# Reading an interface: edits to a minibinder against a calcium-binding protein

The starting design is an 84-residue minibinder, set against a calcium-binding protein from Oscillatoriales. Every structure and every binding effect described here is computed; none has been measured.

Target sequence: MVVRFGGPGNDTLNGGPGNDTLNGFGGNDTINGKGGADRTNGGSGNDRIIDDDLVNFDIHNGGTGIDTIDYSNVSFSSGRVTINLATETTSVSGGNTETIRNFENVEGSQGGETIIGTSGANRLDGNGGNDTINGGSGADTIWVWLFWKDVWSGLERYRKSRRSSNRATSLN
Starting design: EEKLKDVLFRVLFKIDGDNAEVYFFPQKDGEDKQLVYKFDKDGNVTEIILLIKDKNGKIVKKIDKKSYKDLTKEDKEELLKFFQ

This is the structural model for those sequences.
Amino acid sequence: MVVRFGGPGNDTLNGGPGNDTLNGFGGNDTINGKGGADRTNGGSGNDRIIDDDLVNFDIHNGGTGIDTIDYSNVSFSSGRVTINLATETTSVSGGNTETIRNFENVEGSQGGETIIGTSGANRLDGNGGNDTINGGSGADTIWVWLFWKDVWSGLERYRKSRRSSNRATSLN
Amino acid sequence: EEKLKDVLFRVLFKIDGDNAEVYFFPQKDGEDKQLVYKFDKDGNVTEIILLIKDKNGKIVKKIDKKSYKDLTKEDKEELLKFFQ
């Protein structure tokens, strides 16, 4: 078990294999709890919290500012991953659910996942894999990898996401 | 029309209220090409833009049309090159 504190500057905090507590405080911080069930807090500023696997019950809090939850180092999981900023959870089908509070931006895993934004502005990057991304309402930026043959189906998924976000009832 | 190979693109959807823009980024290095589709609130295409720039950032070729039907034969040929 490790407890690490940053300071008012831009810090890089790493935990270890145990259940760690990491707090960036001020500045634009990069935080990686590593293994174990960790508690991370970005604090104020624009923070990046890295989660390298989805087998533990982590609790991540971006804090104030514009914060990113980063799963880009995750190559696969035991089931389909759903990253939902509105419900503040990342869940694996048939597996664990972790808490992700106060994030605006997502770096998805290299596997296929579902990413759901908030009503605010979100930057959502699916990275590799076959992803489904719903930005919600608000001004969103969505990055995907598409084969040319799939460009129009990707645009159609965007159109459906936009219509769903404009109504009280979801078509989910 | 010839079938295009399975070419992977990095695609950006930029959504801001009633407006949306979709950017296609080619994977080939050394070419400064940008393809953008603009959409209205109902998802209709309202503009197709292809910009080709030299290494100084100067635009050396531009396509800017309001729909697919406005594309000339030359425009279509240039768009095909973008995806090769």

In the model, the binder's first strand runs alongside a target strand. Backbone hydrogen bonds join binder Phe9, Val11, Phe13 and Ile15 to target Leu146, Val144, Ile142 and Asp140. On that same strand, Arg10 forms a salt bridge with target Asp125 and lies against target Trp143 and Trp145. Binder strands 2 and 3 cover a target helix that includes Trp148, Val151, Trp152, Leu155 and Tyr158. Near the binder's C-terminus, Phe83 also rests on Trp148. This design is the first baseline.

1. What does Phe83 to Ile, in the C-terminal helix, do to the starting design? Predicted affinity increases, and the edit is carried forward. Phe83 touches target Trp148, and Ile83 still does. Binder Leu35 now reaches Trp148 too, perhaps because the smaller side chain leaves it more room.

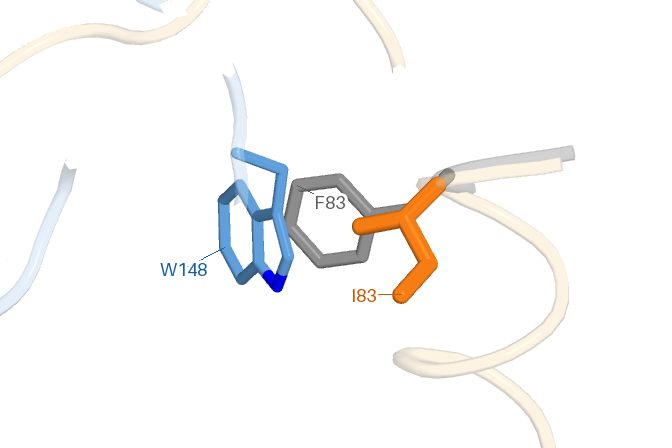
Phe83 to Ile, with target Trp148; the old side chain is gray, the new one orange and the target blue. Here and below, any dashes link polar atoms that lie close in one sampled model; the text follows the consensus of the predictions, so the two can differ.

2. Suppose the baseline takes Leu8 to Ala in the loop before strand 1, Phe25 to Tyr at the end of strand 2, and Ile83 to Phe. Is it better off? No: predicted affinity decreases, and the baseline stands. Leu8 touches target Trp145, Leu146 and Phe147, whereas Ala8 loses Leu146. Tyr25 keeps Phe25's contact with Trp143. Phe83 moves from Trp148 to Val151, and Leu35 and Phe24 also lose Trp148. Ala8 is probably too small to fill Leu8's place, though the three edits cannot be separated.

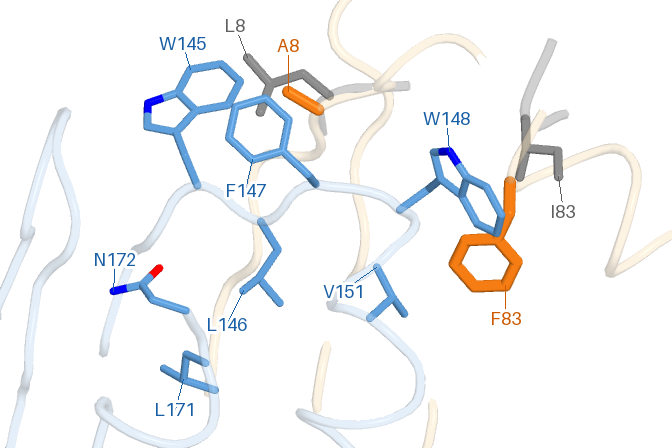
Leu8 to Ala and Ile83 to Phe, near target residues including Trp145, Leu146, Phe147, Trp148 and Val151.

3. How does the baseline respond to Asp6 to Lys, Asn19 to Ile and Asp40 to Met, all toward the edges of the contact area? Predicted affinity decreases, so none is kept. Asp6 sits against target Phe147 and Lys149; Lys6 has only a faint contact with Phe147. Ile19 loses a weak contact with Arg162, and Met40 loses a backbone hydrogen bond to that same arginine. A likely factor is charge, since Lys6 places a positive group near the positive Lys149.

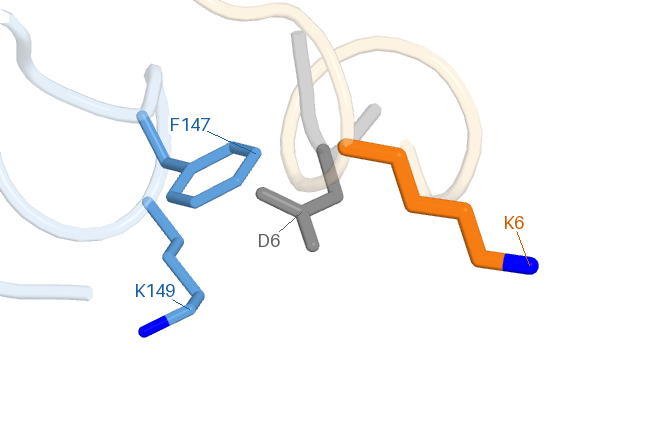
Asp6 to Lys, with target Phe147 and Lys149.

4. Can strand 1 take Arg10 to Lys and Ile15 to Val while the loop after strand 2 takes Gln27 to Asn? Predicted affinity decreases, and the baseline is unchanged. Lys10 keeps the salt bridge with target Asp125 and the contacts with Trp143 and Trp145. Val15 keeps its backbone hydrogen bond to Asp140 but no longer touches Asn166. Gln27 touches Trp145, while Asn27 touches nothing on the target, possibly because its side chain is shorter.

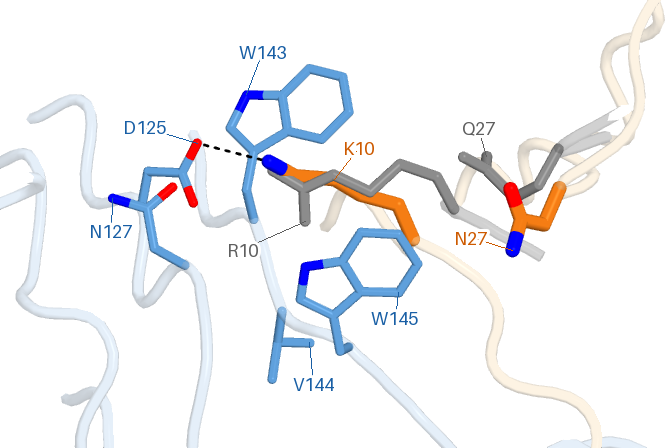
Arg10 to Lys and Gln27 to Asn, near target Asp125, Trp143 and Trp145.

5. What follows from Ile15 to Leu in strand 1, Phe24 to Leu in strand 2 and Ile83 to Lys in the last helix? Predicted affinity increases, and all three edits join the baseline. Leu15 keeps the backbone hydrogen bond to target Asp140 and exchanges contact with Asn166 for contact with Tyr158. Leu24 still covers Trp148 and Val151, as Phe24 does, and Lys83 stays against Trp148. Binder Phe39 gains Trp152. These contacts only partly explain the gain, and they do not show which edit brings it.

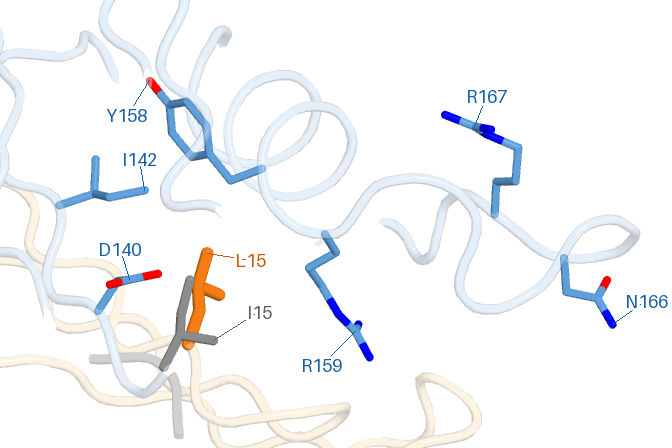
Ile15 to Leu, near target residues including Asp140, Tyr158 and Asn166.

6. Now try Val7 to Lys, just before strand 1, with Asn19 to Lys and Ala20 to Ile at the start of strand 2. Does the new baseline improve? Predicted affinity increases again, and all three edits are carried forward. Lys7 keeps the same faint contacts as Val7, and position 19 touches nothing before or after. Ala20 only grazes target Leu155 and Arg159, while Ile20 sits firmly against Leu155 and Tyr158. The larger nonpolar side chain plausibly helps, although the lysines may contribute as well.

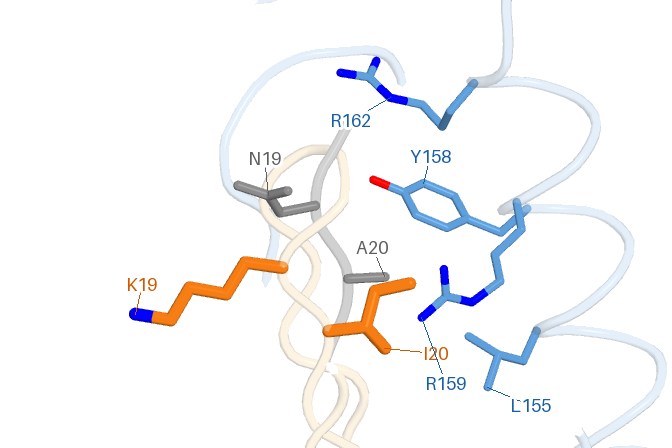
Ala20 to Ile and Asn19 to Lys, near target Leu155, Tyr158, Arg159 and Arg162.

7. Do Glu1 to Asp, Gln34 to Glu and Val45 to Ile matter, given that they lie at the N-terminus, in strand 3 and in a loop? Predicted affinity stays about the same, and the baseline is kept. None of these positions touches the target before or after its edit, and the changes in size and charge are modest, which probably accounts for the flat result.

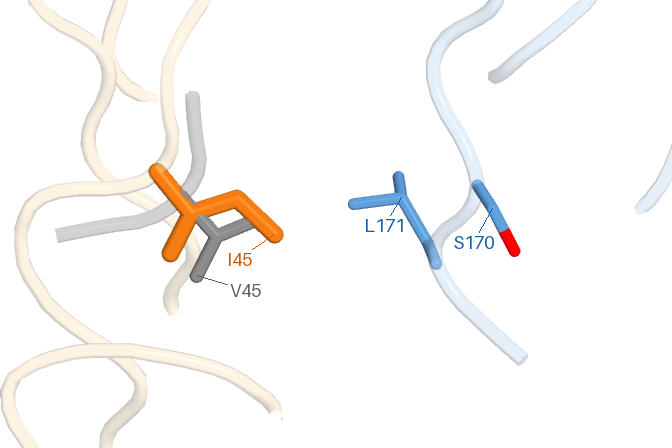
Val45 to Ile, with target Ser170 and Leu171 nearby.

8. Strand 1 is edited at three places: Arg10 to Lys, Leu12 to Lys and Leu15 to Val. What is the effect? Predicted affinity decreases, and the baseline stays. Lys10 still touches target Trp143 and Trp145, but here the salt bridge with Asp125 is gone. Lys12 keeps Leu12's contacts with Thr141 and Trp143, and Val15 keeps both its hydrogen bond to Asp140 and its contact with Tyr158. Losing the charge pair with Asp125 may be part of the cost.

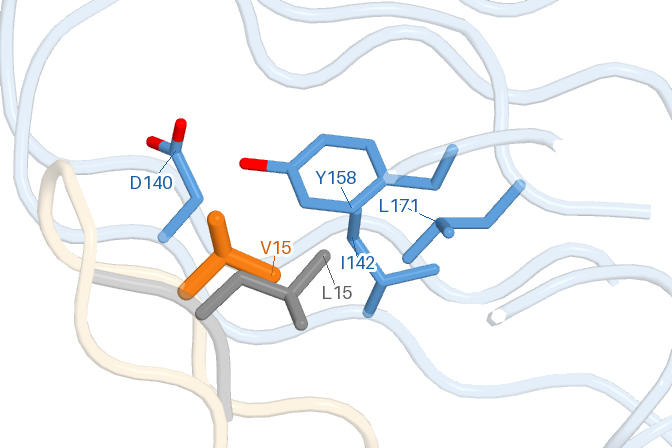
Leu15 to Val, near target residues including Asp140 and Tyr158.

9. Does a hydroxyl group at position 9 make a difference, with Phe9 to Tyr tried beside Asp42 to Asn in a loop and Leu80 to Asn in the last helix? Predicted affinity is essentially unchanged, so the baseline remains. Tyr9 keeps the backbone hydrogen bond to target Leu146 and the contact with Trp148. The other two positions touch nothing on the target in either version. Tyr is still aromatic, which may be why it is tolerated.

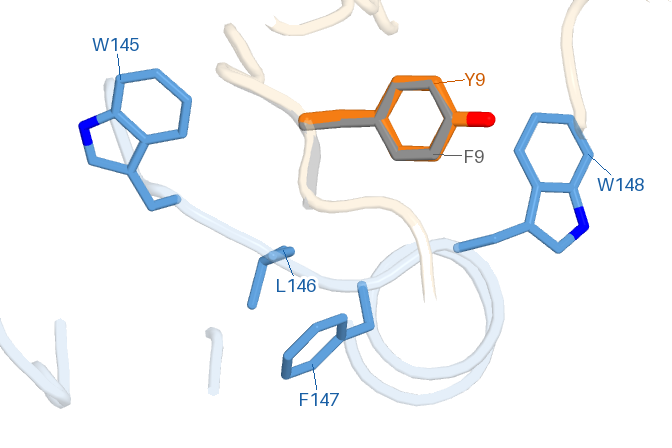
Phe9 to Tyr, near target Trp145, Leu146, Phe147 and Trp148.

10. What if Leu8 to Lys is combined with Leu15 to Val and Lys83 to Leu? Predicted affinity decreases sharply, and the baseline holds. Lys8 keeps target Trp145 and Phe147 but loses Leu146. Val15 and Leu83 keep the contacts of the residues they replace. Elsewhere, binder Val11 and Phe13 lose Val151, and Leu35 loses Trp148. A charged Lys8 is probably a poor match for nonpolar Leu146, but the share of each edit is unknown.

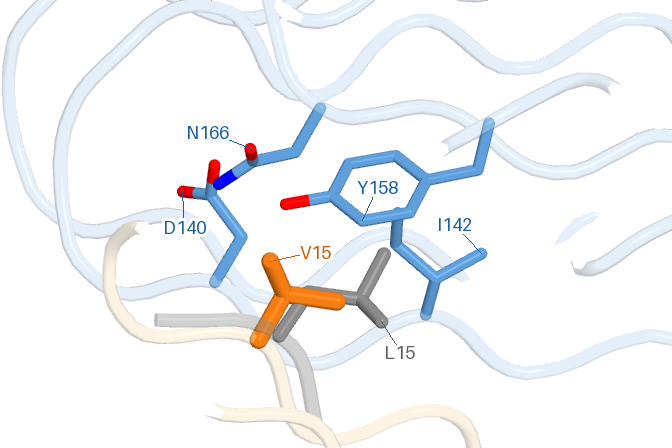
Leu15 to Val, near target Asp140, Ile142, Tyr158 and Asn166.

11. Can position 9 be small and polar? The variant joins Phe9 to Asn with Asp42 to Asn and, in the last helix, Phe82 to Leu. Predicted affinity decreases sharply, and nothing is carried forward. Asn9 keeps the backbone hydrogen bond to target Leu146 but gives up Trp148, which Leu82 still touches. Val11 and Phe13 again lose Val151. The loss of an aromatic side chain beside Trp148 is a likely contributor.

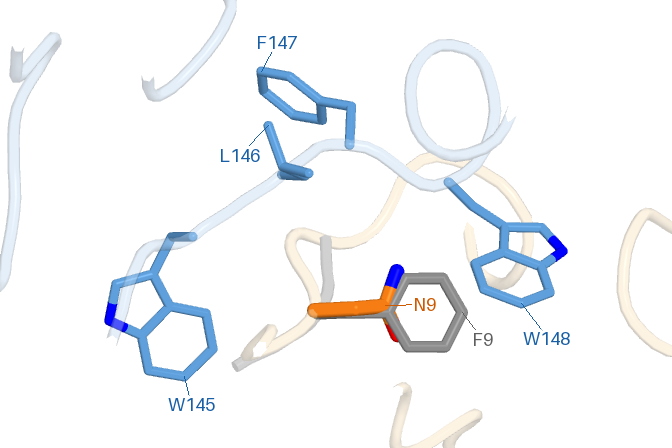
Phe9 to Asn, near target Trp145, Leu146, Phe147 and Trp148.

12. Would more nonpolar surface help, through Arg10 to Leu and Leu12 to Ile in strand 1 and Gly43 to Leu in a loop? Predicted affinity decreases sharply, and the baseline stands. Leu10 keeps target Trp143 and Trp145 but cannot form the salt bridge with Asp125, and Ile12 loses Thr141. Leu43 does gain contact with Leu155 and Arg159. Meanwhile Gly17 loses its backbone hydrogen bond to Tyr158, and Phe25 loses Trp143. The missing charge at position 10 probably matters.

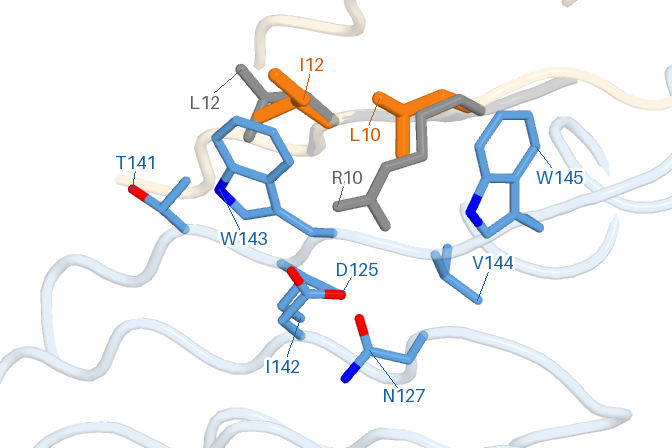
Arg10 to Leu and Leu12 to Ile, near target residues including Asp125, Thr141, Trp143 and Trp145.

13. How does the baseline fare with more aromatic bulk, from Phe9 to Tyr, Arg10 to Phe and Ile20 to Phe? Predicted affinity decreases sharply, and the baseline is retained. The modelling does not settle on a reliable placement for this variant, so its new contacts cannot be read. In the baseline, Arg10 pairs with target Asp125, and Ile20 rests on Leu155 and Tyr158. Phe10 has no charge to offer Asp125, which may be one reason among several.

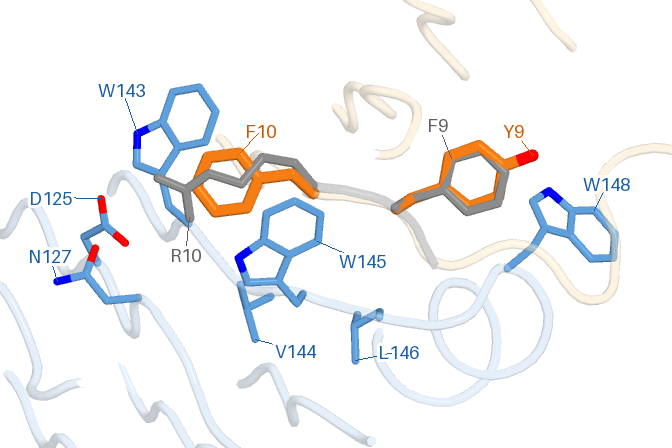
Arg10 to Phe and Phe9 to Tyr, near target residues including Asp125, Trp143, Trp145 and Trp148.

14. Does a single edit away from the interface, Lys65 to Glu in strand 5, leave the baseline undisturbed? Predicted affinity decreases sharply, and Lys65 stays. Neither side chain touches the target, yet contacts shift elsewhere: Val11 and Phe13 lose target Val151, and Lys83 loses Trp148. The edit reverses a charge, but the contacts do not explain why that costs so much.

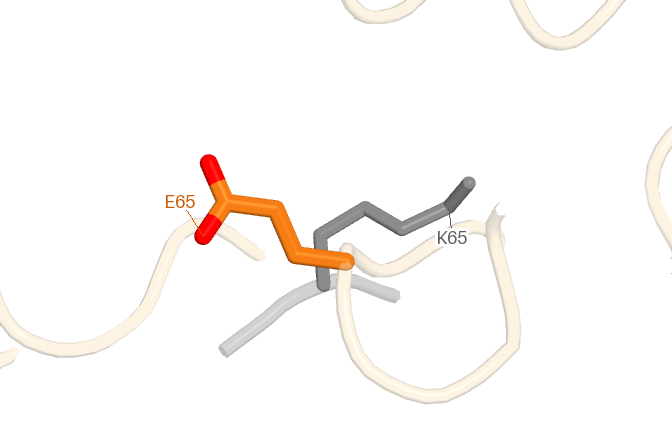
Lys65 to Glu, with no target residue close enough to be drawn.

15. Finally, what becomes of the helix-facing surface with Leu24 to Ile, Tyr37 to Ile and Lys83 to Phe? Predicted affinity decreases sharply, and the baseline is unchanged. Leu24 touches target Trp148, Val151 and Trp152, while Ile24 keeps only Val151. Tyr37 rests on Trp152, but Ile37 merely grazes Leu155. Phe83 still touches Trp148. Losing the aromatic side chain beside Trp152 may contribute, though the edits are not separated.

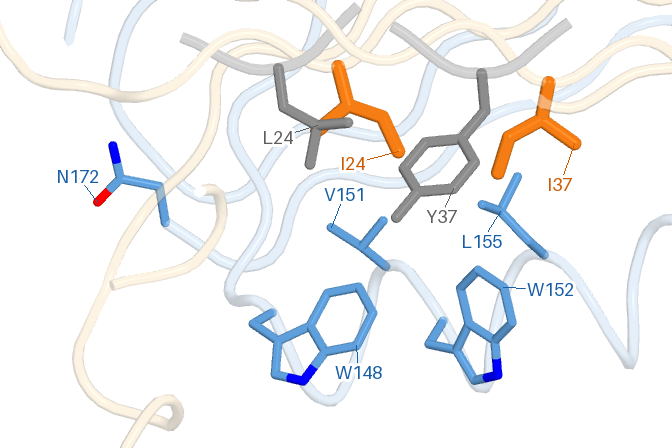
Leu24 to Ile and Tyr37 to Ile, near target residues including Trp148, Val151, Trp152 and Leu155.

The best design overall is the baseline set by Val7 to Lys, Asn19 to Lys and Ala20 to Ile, which also carries Leu15, Leu24 and Lys83. Its predicted affinity is far higher than that of the starting design.

Final design: EEKLKDKLFRVLFKLDGDKIEVYLFPQKDGEDKQLVYKFDKDGNVTEIILLIKDKNGKIVKKIDKKSYKDLTKEDKEELLKFKQ

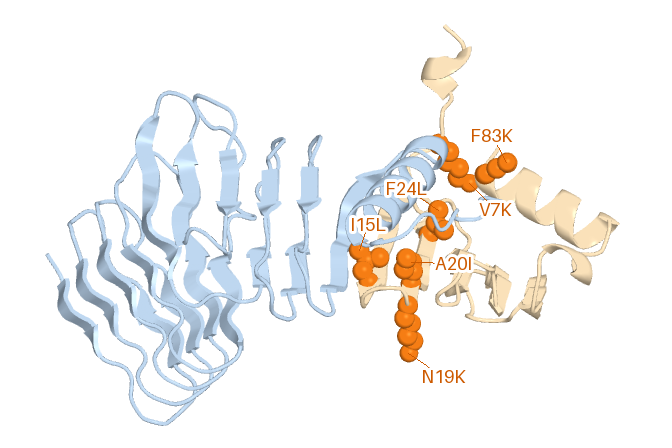
The whole final complex, with the target pale blue, the binder pale orange and the side chains that differ from the start shown as orange spheres.

What does this target want from a binder? The predictions favor a first strand that keeps its backbone hydrogen bonds to the target strand from Asp140 to Leu146, with side chains suited to each neighbor. Position 10 favors Arg, beside Asp125 and two tryptophans: Lys, Leu and Phe appear only in variants that lose. Position 9 favors an aromatic residue; Tyr is tolerated in one set, while Asn appears in a steep loss. Positions 8 and 12 favor Leu, and position 15 favors Leu over Val.

Against the target helix, the predictions favor medium-sized nonpolar side chains, Ile at 20 and Leu at 24, with Tyr at 37 beside Trp152. At position 83, Ile alone beats Phe, and Lys arrives in a set that gains. Things to avoid are a positive charge at position 6, near Lys149, and Glu at position 65, even though that site touches nothing. Only Phe83 to Ile and Lys65 to Glu are tested alone, so the other preferences remain tentative.